Engineer: The target is a helix-turn-helix domain-containing protein from Alteromonas: MKNEHQKNSLESTYVDLINSKQLSQSELRLYIIIYSSSQEAFANGQLYSPSQEALGHILGCSQPQISRGLKKLSELGLIDYKDYRHNGAKLCIPVKPESAAKILSLH

The starting antibody Fv, numbered sequentially along each chain, is: VH: EVQLVESGGGLVQPGGSLRLSCAASGFTFSNYNMHWVRQAPGKGLEWVASISPKFGLTYYADSVKGRFTISADTSKNTAYLQMNSLRAEDTAVYYCARGSTPNSPTPRTSFDYWGQGTLVTVSS VL: DIQMTQSPSSLSASVGDRVTITCRASQSIFGFLAWYQQKPGKAPKLLIYSASNLESGVPSRFSGSRSGTDFTLTISSLQPEDFATYYCQQYLSETLTFGQGTKVEIK

The predicted pose of the binder on its target:
């Protein structure tokens, strides 16, 4: 039972993400994949901790391209990219799309 | 040495406003999230609001959304909590706290340094 | 919101006793849990972060552990200065929540 203000805010969010000049097309795809995969993992009681190789396979990108993309997303604040002590892999904790759009609109 | 000093508490009538300040020193202010946590007399701790100055993001507990505004002035190393439309249930000691993880866009953190608190009393 | 339920609400113990305080999360929070000590009239002090990591400067008699959604703070040999109220806090969610507190009284 969502109101029109929430619906309109979501549409504005997608427009802001698509129109941002701060991300290349591949970097935007990387953020979107991380966000959707994180949501799926969390729904299954897991934390999202992808290998860069796995992300490269999903996106059709080399591992160095993925590494540079993750670094850029982290520097902009679109993901919180941390080591998790349990298995040595870094967690990719994305901000919500609304927060990502706000960050990208502020430069 | 990290220090956080709150000020601006006092007695205010229901519906009134107050602005709290948290003056910070001993660390690079803009790299850390700042938080307000309150404690009603004889009660437990309740998170109120957070700000990430580096990324321009703010977060609020549902109980204060629309009434409270967190802000920061990095040139003064100070965080603020503007409290409007105050209610009796807002009566508490208000602490400011530093998030322990630097350069984070979200409030998902423990609080490694706390101020001594400032008392806000909302009473007719 | 993620509810944090502490038990017991209070306890009395003698100097030298092993004291155990538990905190249960209403859903999985993985290891995103902190413990705080608060003495009367003072601000809380961080003891444990990431469920089991001891904050710098905290005595080694304090330890934390996790079993599923149950978290435990242990004081191996209670000292007179450990008279305080203890709080757990989850930080998995962007909405942060604390347990209601456990008061430890020295006999």
């Amino acid at each position: 039972m969502k109101n029109e203000h929430q619906k309109n805010s979501l549409e504005s969010t997608y427009v802001d993400l698509i129109n941002s000049k701060q991300l290349s097309q591949s970097e935007l795809r990387l953020y979107i994949i991380i966000y959707s995969s994180s949501q799926e993992a969390f729904a299954n009681g897991q934390l999202y901790s992808p290998s860069q190789e796995a992300l490269g396979h999903i996106l059709g990108c080399s591992q160095p391209q993925i590494s540079r993309g993750l670094k850029k997303l982290s520097e902009l604040g679109l993901i919180d990219y941390k080591d998790y002590r349990h298995n040595g892999a870094k967690l990719c904790i994305p901000v919500k799309p609304e927060s990502a759009a706000k960050i990208l609109s502020l430069h | 040495e990290v220090q956080l000093v709150e000020s601006g508490g006092g007695l205010v009538q229901p519906g009134g406003s107050l602005r709290l300040s948290c003056a910070a020193s001993g660390f690079t202010f803009s790299n850390y999230n700042m938080h307000w946590v309150r404690q009603a007399p004889g009660k437990g701790l309740e998170w109120v609001a957070s700000i990430s100055p580096k990324f321009g993001l703010t977060y609020y507990a549902d109980s204060v959304k629309g009434r409270f505004t967190i802000s920061a002035d990095t040139s003064k190393n100070t965080a603020y909590l503007q409290m409007n439309s105050l209610r009796a249930e807002d009566t508490a000691v208000y602490y400011c706290a530093r998030g322990s993880t630097p350069n984070s866009p979200t409030p998902r953190t423990s609080f490694d340094y706390w101020g001594q608190g400032t008392l806000v009393t909302v009473s007719s | 919101d993620i509810q944090m339920t502490q038990s017991p609400s209070s306890l009395s113990a003698s100097v030298g006793d092993r004291v155990t305080i538990t905190c249960r999360a209403s859903q999985s929070i993985f290891g995103f849990l902190a413990w705080y000590q608060q003495k009367p009239g003072k601000a809380p002090k961080l003891l444990i972060y990431s469920a089991s990591n001891l904050e710098s400067g905290v005595p080694s008699r304090f330890s934390g552990s996790r079993s599923g959604t149950d978290f435990t703070l242990t004081i191996s040999s209670l000292q007179p200065e450990d008279f305080a109220t203890y709080y757990c806090q989850q930080y998995l969610s962007e909405t942060l929540t604390f347990g209601q507190g456990t008061k430890v009284e020295i006999k």

Analyst: All structures and outcomes here are computed rather than measured, so real binding may differ.

Engineer: Does the heavy L57Y + heavy P105N variant bind more tightly than the starting design?

Analyst: No, it is predicted to bind far less tightly, so the start remains the running best. Heavy L57 in CDR-H2 rests against target S99, K102 and I103, and heavy P105 in CDR-H3 against target G77, D80 and V95. The variant cannot be placed reliably, and neither change can be blamed alone.

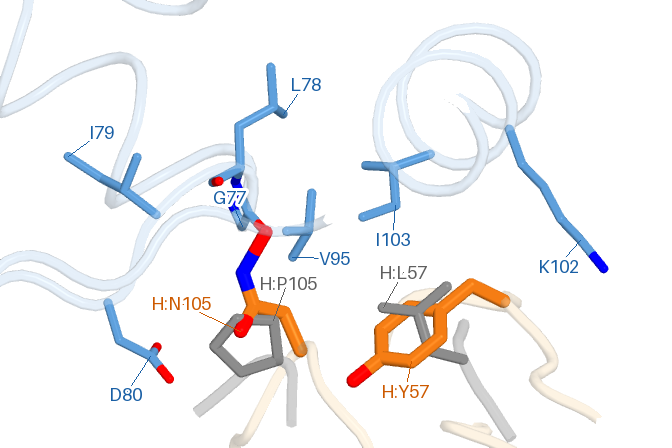
Heavy L57Y + heavy P105N near target G77, D80, V95 and I103, with old side chains gray, new ones orange and target residues blue. Dashes in these pictures mark polar contacts in a single prediction; the text counts only contacts that most of the models share.

Engineer: Would skipping heavy F55L + light F30Y mean missing a better binder?

Analyst: No, predicted binding declines sharply. Heavy F55 covers target L76, G77 and I103, while light F30 lies along the target loop G45, Q46 and L47. Losing one ring or adding a hydroxyl to the other might spoil the fit, but there is no dependable pose to tell.

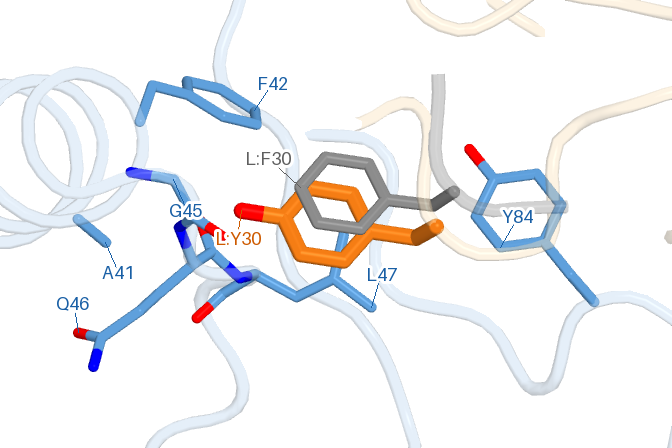
Light F30Y beside target G45, Q46 and L47.

Engineer: Does light G31Y + light L92M show enhanced affinity over the running best?

Analyst: Yes, modelled affinity is enhanced, and both changes carry forward. In CDR-L1, light G31 only grazes target Y84, whereas tyrosine reaches target L47 and R85. Light M92 meets target F42 as leucine did. Heavy T101 also gains contact with target K82, and light S50 hydrogen-bonds to the target Y84 backbone. Filling empty space with a ring plausibly helps, though its effect is not isolated.

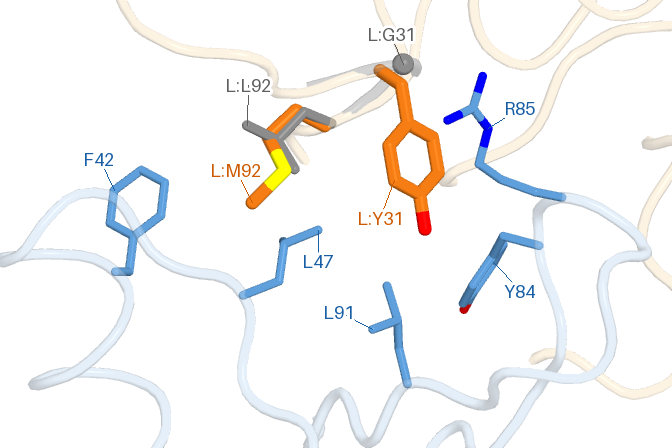
Light G31Y + light L92M with target F42, L47, Y84 and R85.

Engineer: Does heavy T106I + light E94D help or hurt?

Analyst: It helps predicted binding and becomes the running best. Heavy T106 skims target D80 and V95; isoleucine settles against target D80 and I93, perhaps suiting the latter's nonpolar side chain. The shorter light D94 gives up glutamate's salt bridge to target K96. Elsewhere, light F32 gains contact with target L91, and target K102 gains a backbone hydrogen bond from heavy G56 while losing contact with heavy L57. The gains apparently outweigh the losses.

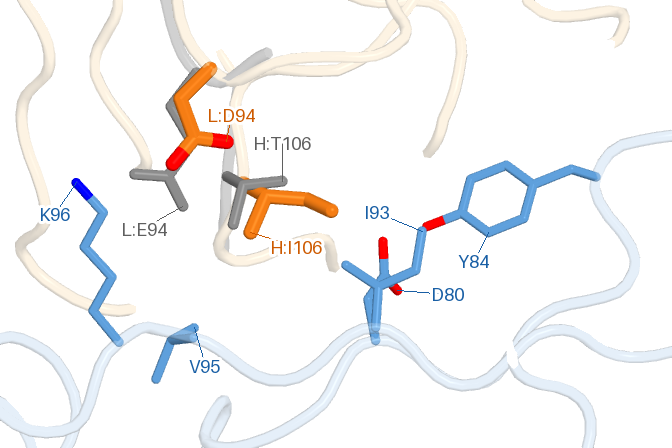
Heavy T106I + light E94D with target D80, I93 and K96.

Engineer: Does heavy T101Y + heavy P105R leave binding intact?

Analyst: No, it is expected to impair binding severely. Heavy T101 lies against target K82, and heavy P105 against target G77, D80 and V95. Larger side chains may not fit there, although no trustworthy pose emerges to confirm that.

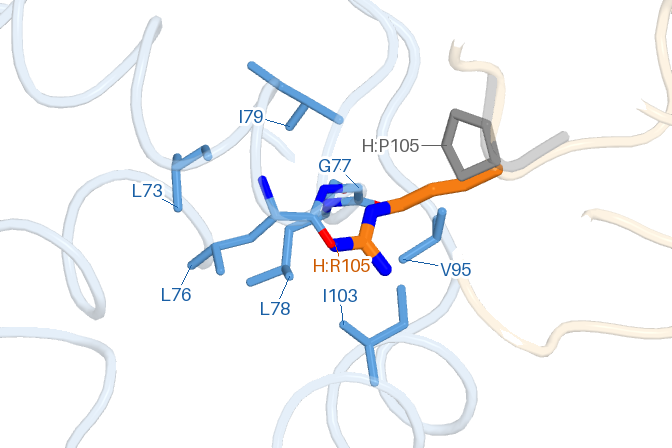
Heavy P105R laid onto the earlier design's pose, near target G77, I79 and V95.

Engineer: If the binder carried heavy G56R + heavy P105H, would binding get stronger?

Analyst: No, it is predicted to weaken greatly. Heavy R56 trades glycine's backbone hydrogen bond to target K102 for contact with target L106. Heavy H105 keeps proline's neighbours, adds target I79, and hydrogen-bonds to target D80 and the I93 backbone. Other hydrogen bonds appear too, while heavy L57 loses target S99 and heavy I106 loses target D80. These contacts do not explain so large a decline; proline's rigidity may matter.

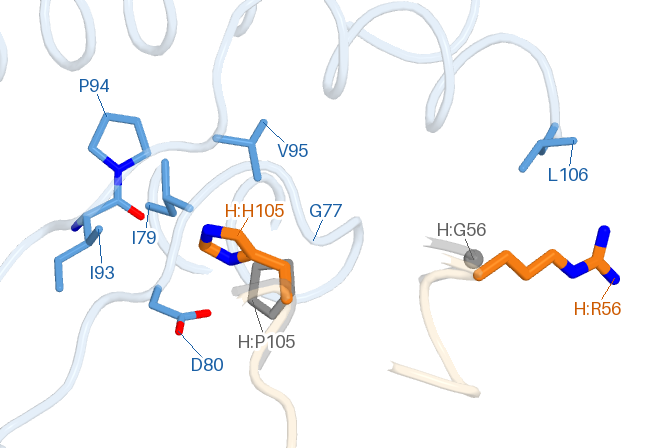
Heavy G56R + heavy P105H with target I79, D80, I93 and L106.

Engineer: Does light Q27R bind more tightly than the running best?

Analyst: Yes, more tightly in the prediction, and it is kept. Glutamine hardly reaches target F42, but arginine lies against it and hydrogen-bonds to its backbone. A long side chain ending in hydrogen-bond donors seems well suited to doing both.

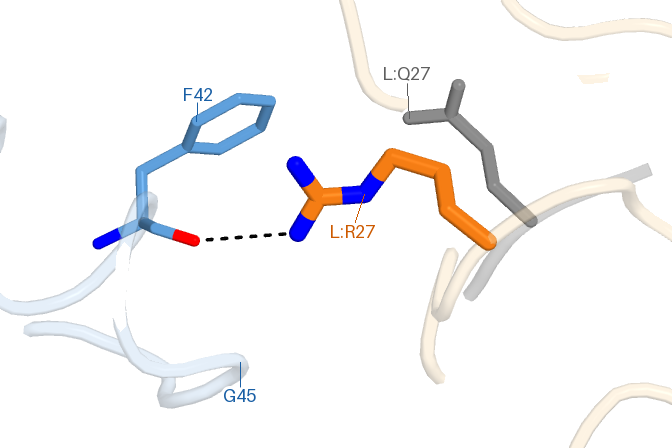
Light Q27R beside target F42 and G45.

Engineer: Would dropping heavy G56L + light Y31W mean missing a better binder?

Analyst: No, computed binding is about the same, so the running best stands. Heavy L56 preserves the backbone hydrogen bond to target K102. Light Y31 now rests only on target R85, and tryptophan adds target L47 and L91, without evident benefit to the pair.

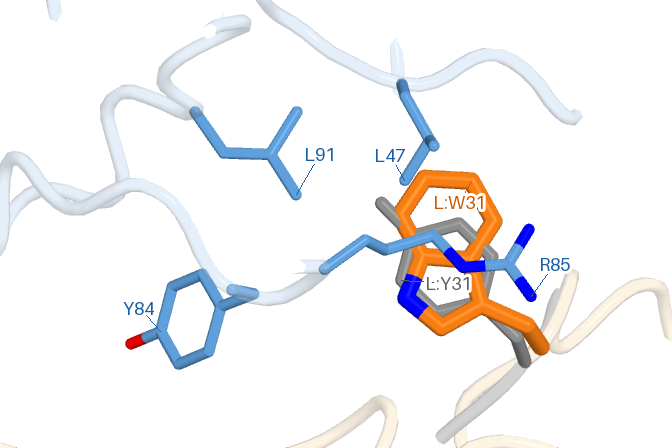
Light Y31W among target L47, R85 and L91.

Engineer: Does light R27V + light S52A show enhanced affinity?

Analyst: No, predicted affinity is diminished. Light V27 loses both of arginine's interactions with target F42, and light A52 loses serine's faint touch on target R85. Arginine's earlier benefit makes its removal the likelier cause.

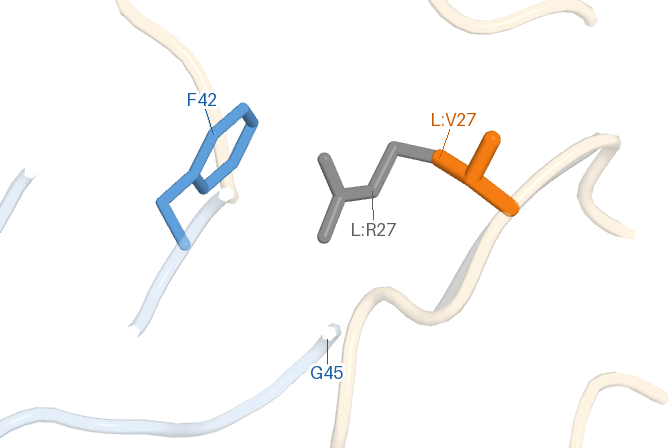
Light R27V beside target F42 and G45.

Engineer: Does heavy P105Y + light R27P help or hurt?

Analyst: It hurts modelled binding badly, leaving no reliable pose. It removes both the proline against target G77, D80 and V95 and the arginine that holds target F42. Either change might also reshape its loop.

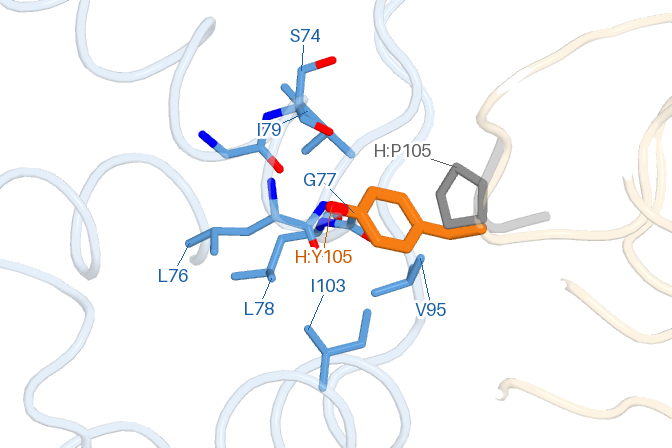
Heavy P105Y laid onto the earlier design's pose, near target G77, I79 and V95.

Engineer: Does heavy N31D leave binding intact?

Analyst: Yes, predicted binding is essentially untouched, and the change is not adopted. Neither residue at this CDR-H1 position makes lasting contact with the target.

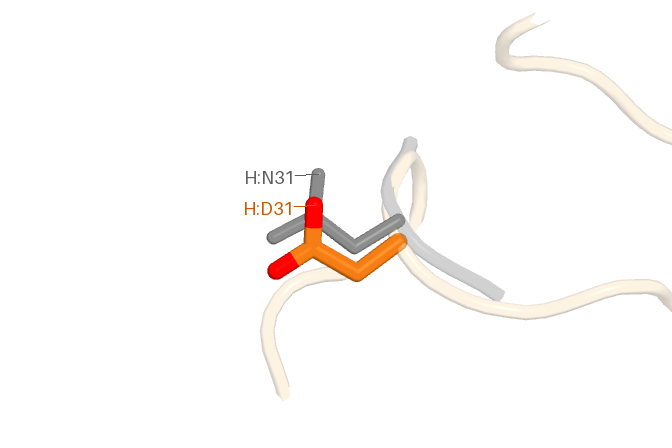
Heavy N31D, with no target residue close enough to draw.

Engineer: Would light N53S make binding stronger?

Analyst: No, it is expected to stay about the same, so asparagine remains. This CDR-L2 position does not steadily engage the target with either side chain.

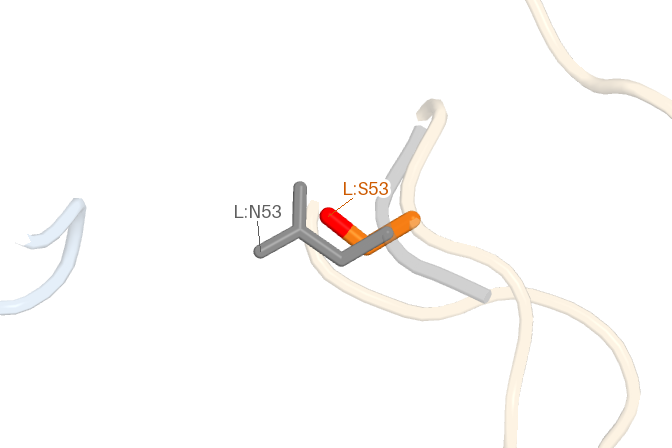
Light N53S, with no target residue within drawing range.

Engineer: Does heavy S104H + heavy P105E bind more tightly than the running best?

Analyst: No, far less tightly by prediction, and its placement is uncertain. Heavy S104 hydrogen-bonds to target D80, which heavy P105 also touches. Histidine could disrupt that bond, while glutamate could loosen the loop and repel the aspartate.

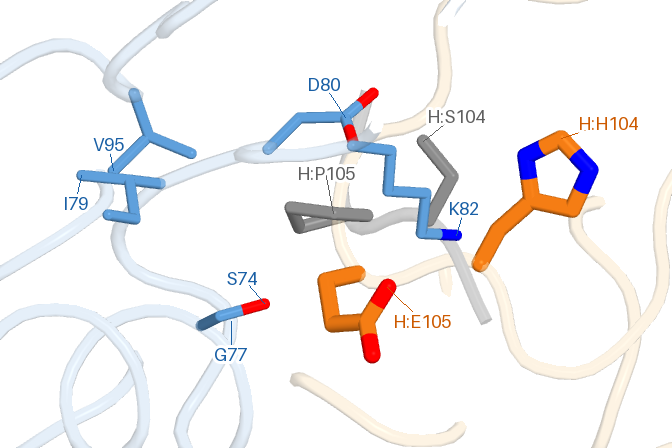
Heavy S104H + heavy P105E near target G77, D80 and V95.

Engineer: Would leaving out heavy F55Y + light F30L mean missing a better binder?

Analyst: No, modelled binding is similar, and neither change is kept. Heavy Y55 covers target L76 and G77 as phenylalanine does. Light L30 retains target Q46 and L47 but loses G45. Light S28 picks up that glycine, touching it and hydrogen-bonding to its backbone, and light S93 meets target F42, which may compensate.

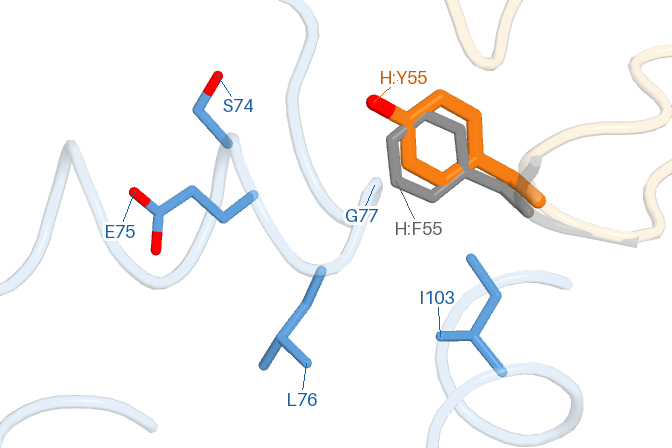
Heavy F55Y beside target L76 and G77.

Engineer: Does heavy I106V show enhanced affinity?

Analyst: No, computed affinity is comparable, and isoleucine stays. Valine loses target D80 but still meets target I93, suggesting that the nonpolar contact matters more.

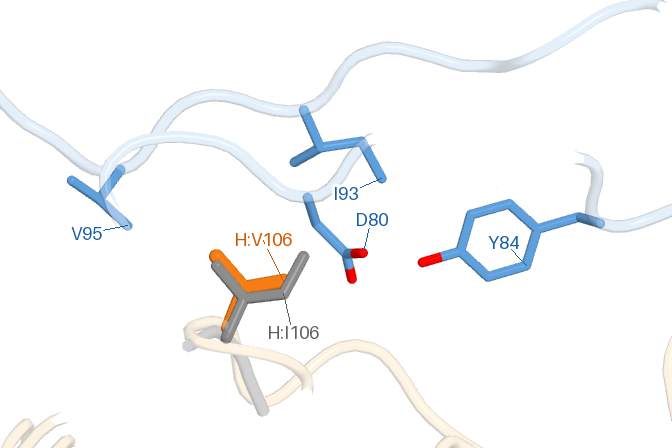
Heavy I106V with target D80 and I93.

Engineer: Does heavy L57R + light F30M help or hurt?

Analyst: It greatly hurts predicted binding. Heavy L57 sits against target S99 and I103, where a charge may be unwelcome, and methionine may cover target G45, Q46 and L47 less well than light F30. Without a credible pose, both remain guesses.

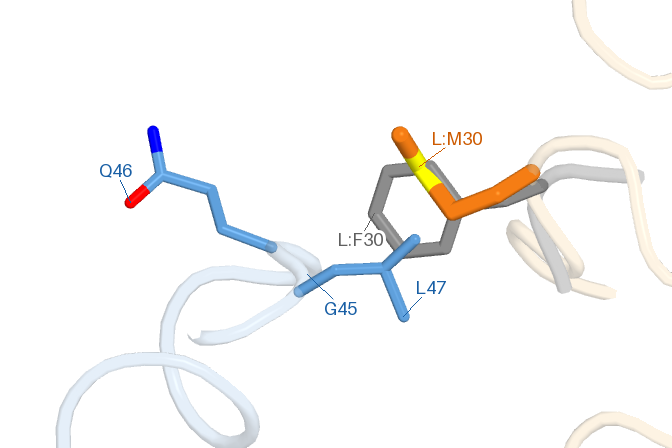
Light F30M beside target G45, Q46 and L47.

Engineer: Which design is best overall?

Analyst: The one carrying heavy T106I + light Q27R + light G31Y + light L92M + light E94D. It is predicted to bind far better than the start, with a confidently modelled interface: VH: EVQLVESGGGLVQPGGSLRLSCAASGFTFSNYNMHWVRQAPGKGLEWVASISPKFGLTYYADSVKGRFTISADTSKNTAYLQMNSLRAEDTAVYYCARGSTPNSPIPRTSFDYWGQGTLVTVSS VL: DIQMTQSPSSLSASVGDRVTITCRASRSIFYFLAWYQQKPGKAPKLLIYSASNLESGVPSRFSGSRSGTDFTLTISSLQPEDFATYYCQQYMSDTLTFGQGTKVEIK

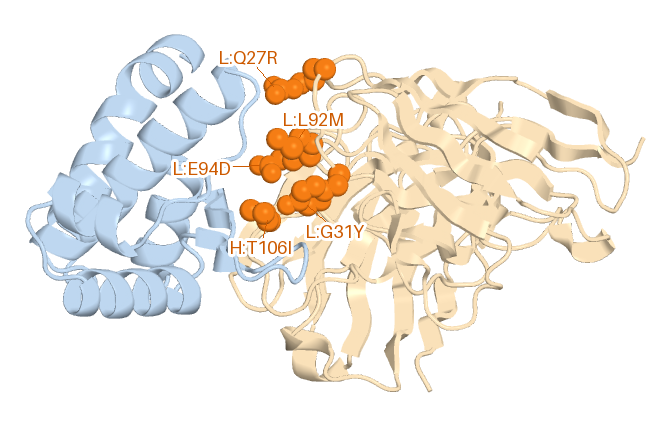
The whole final complex, with the target pale blue, the binder pale orange and side chains that differ from the start as orange spheres.

Engineer: What does this target want from a binder?

Analyst: The predictions favor a CDR-H3 lying against the target strands around D80, K82 and I93, with a hydrogen-bonding serine at heavy 104, proline at heavy 105, and isoleucine or valine at heavy 106. In CDR-H2, they favor an aromatic ring at heavy 55 against target L76 and G77, and leucine at heavy 57 against target I103.

On the light chain, the clearest predicted gain is arginine at 27, reaching target F42, which light M92 also touches. A hydrophobic residue at light 30 suits the loop around target L47, as do rings at light 31 and 32 against target Y84, R85 and L91.

The predictions argue against replacing heavy P105 or heavy L57: every such variant fares far worse, though each carries a second change. Changes away from the interface offer little, and extra contacts alone do not ensure better predicted binding.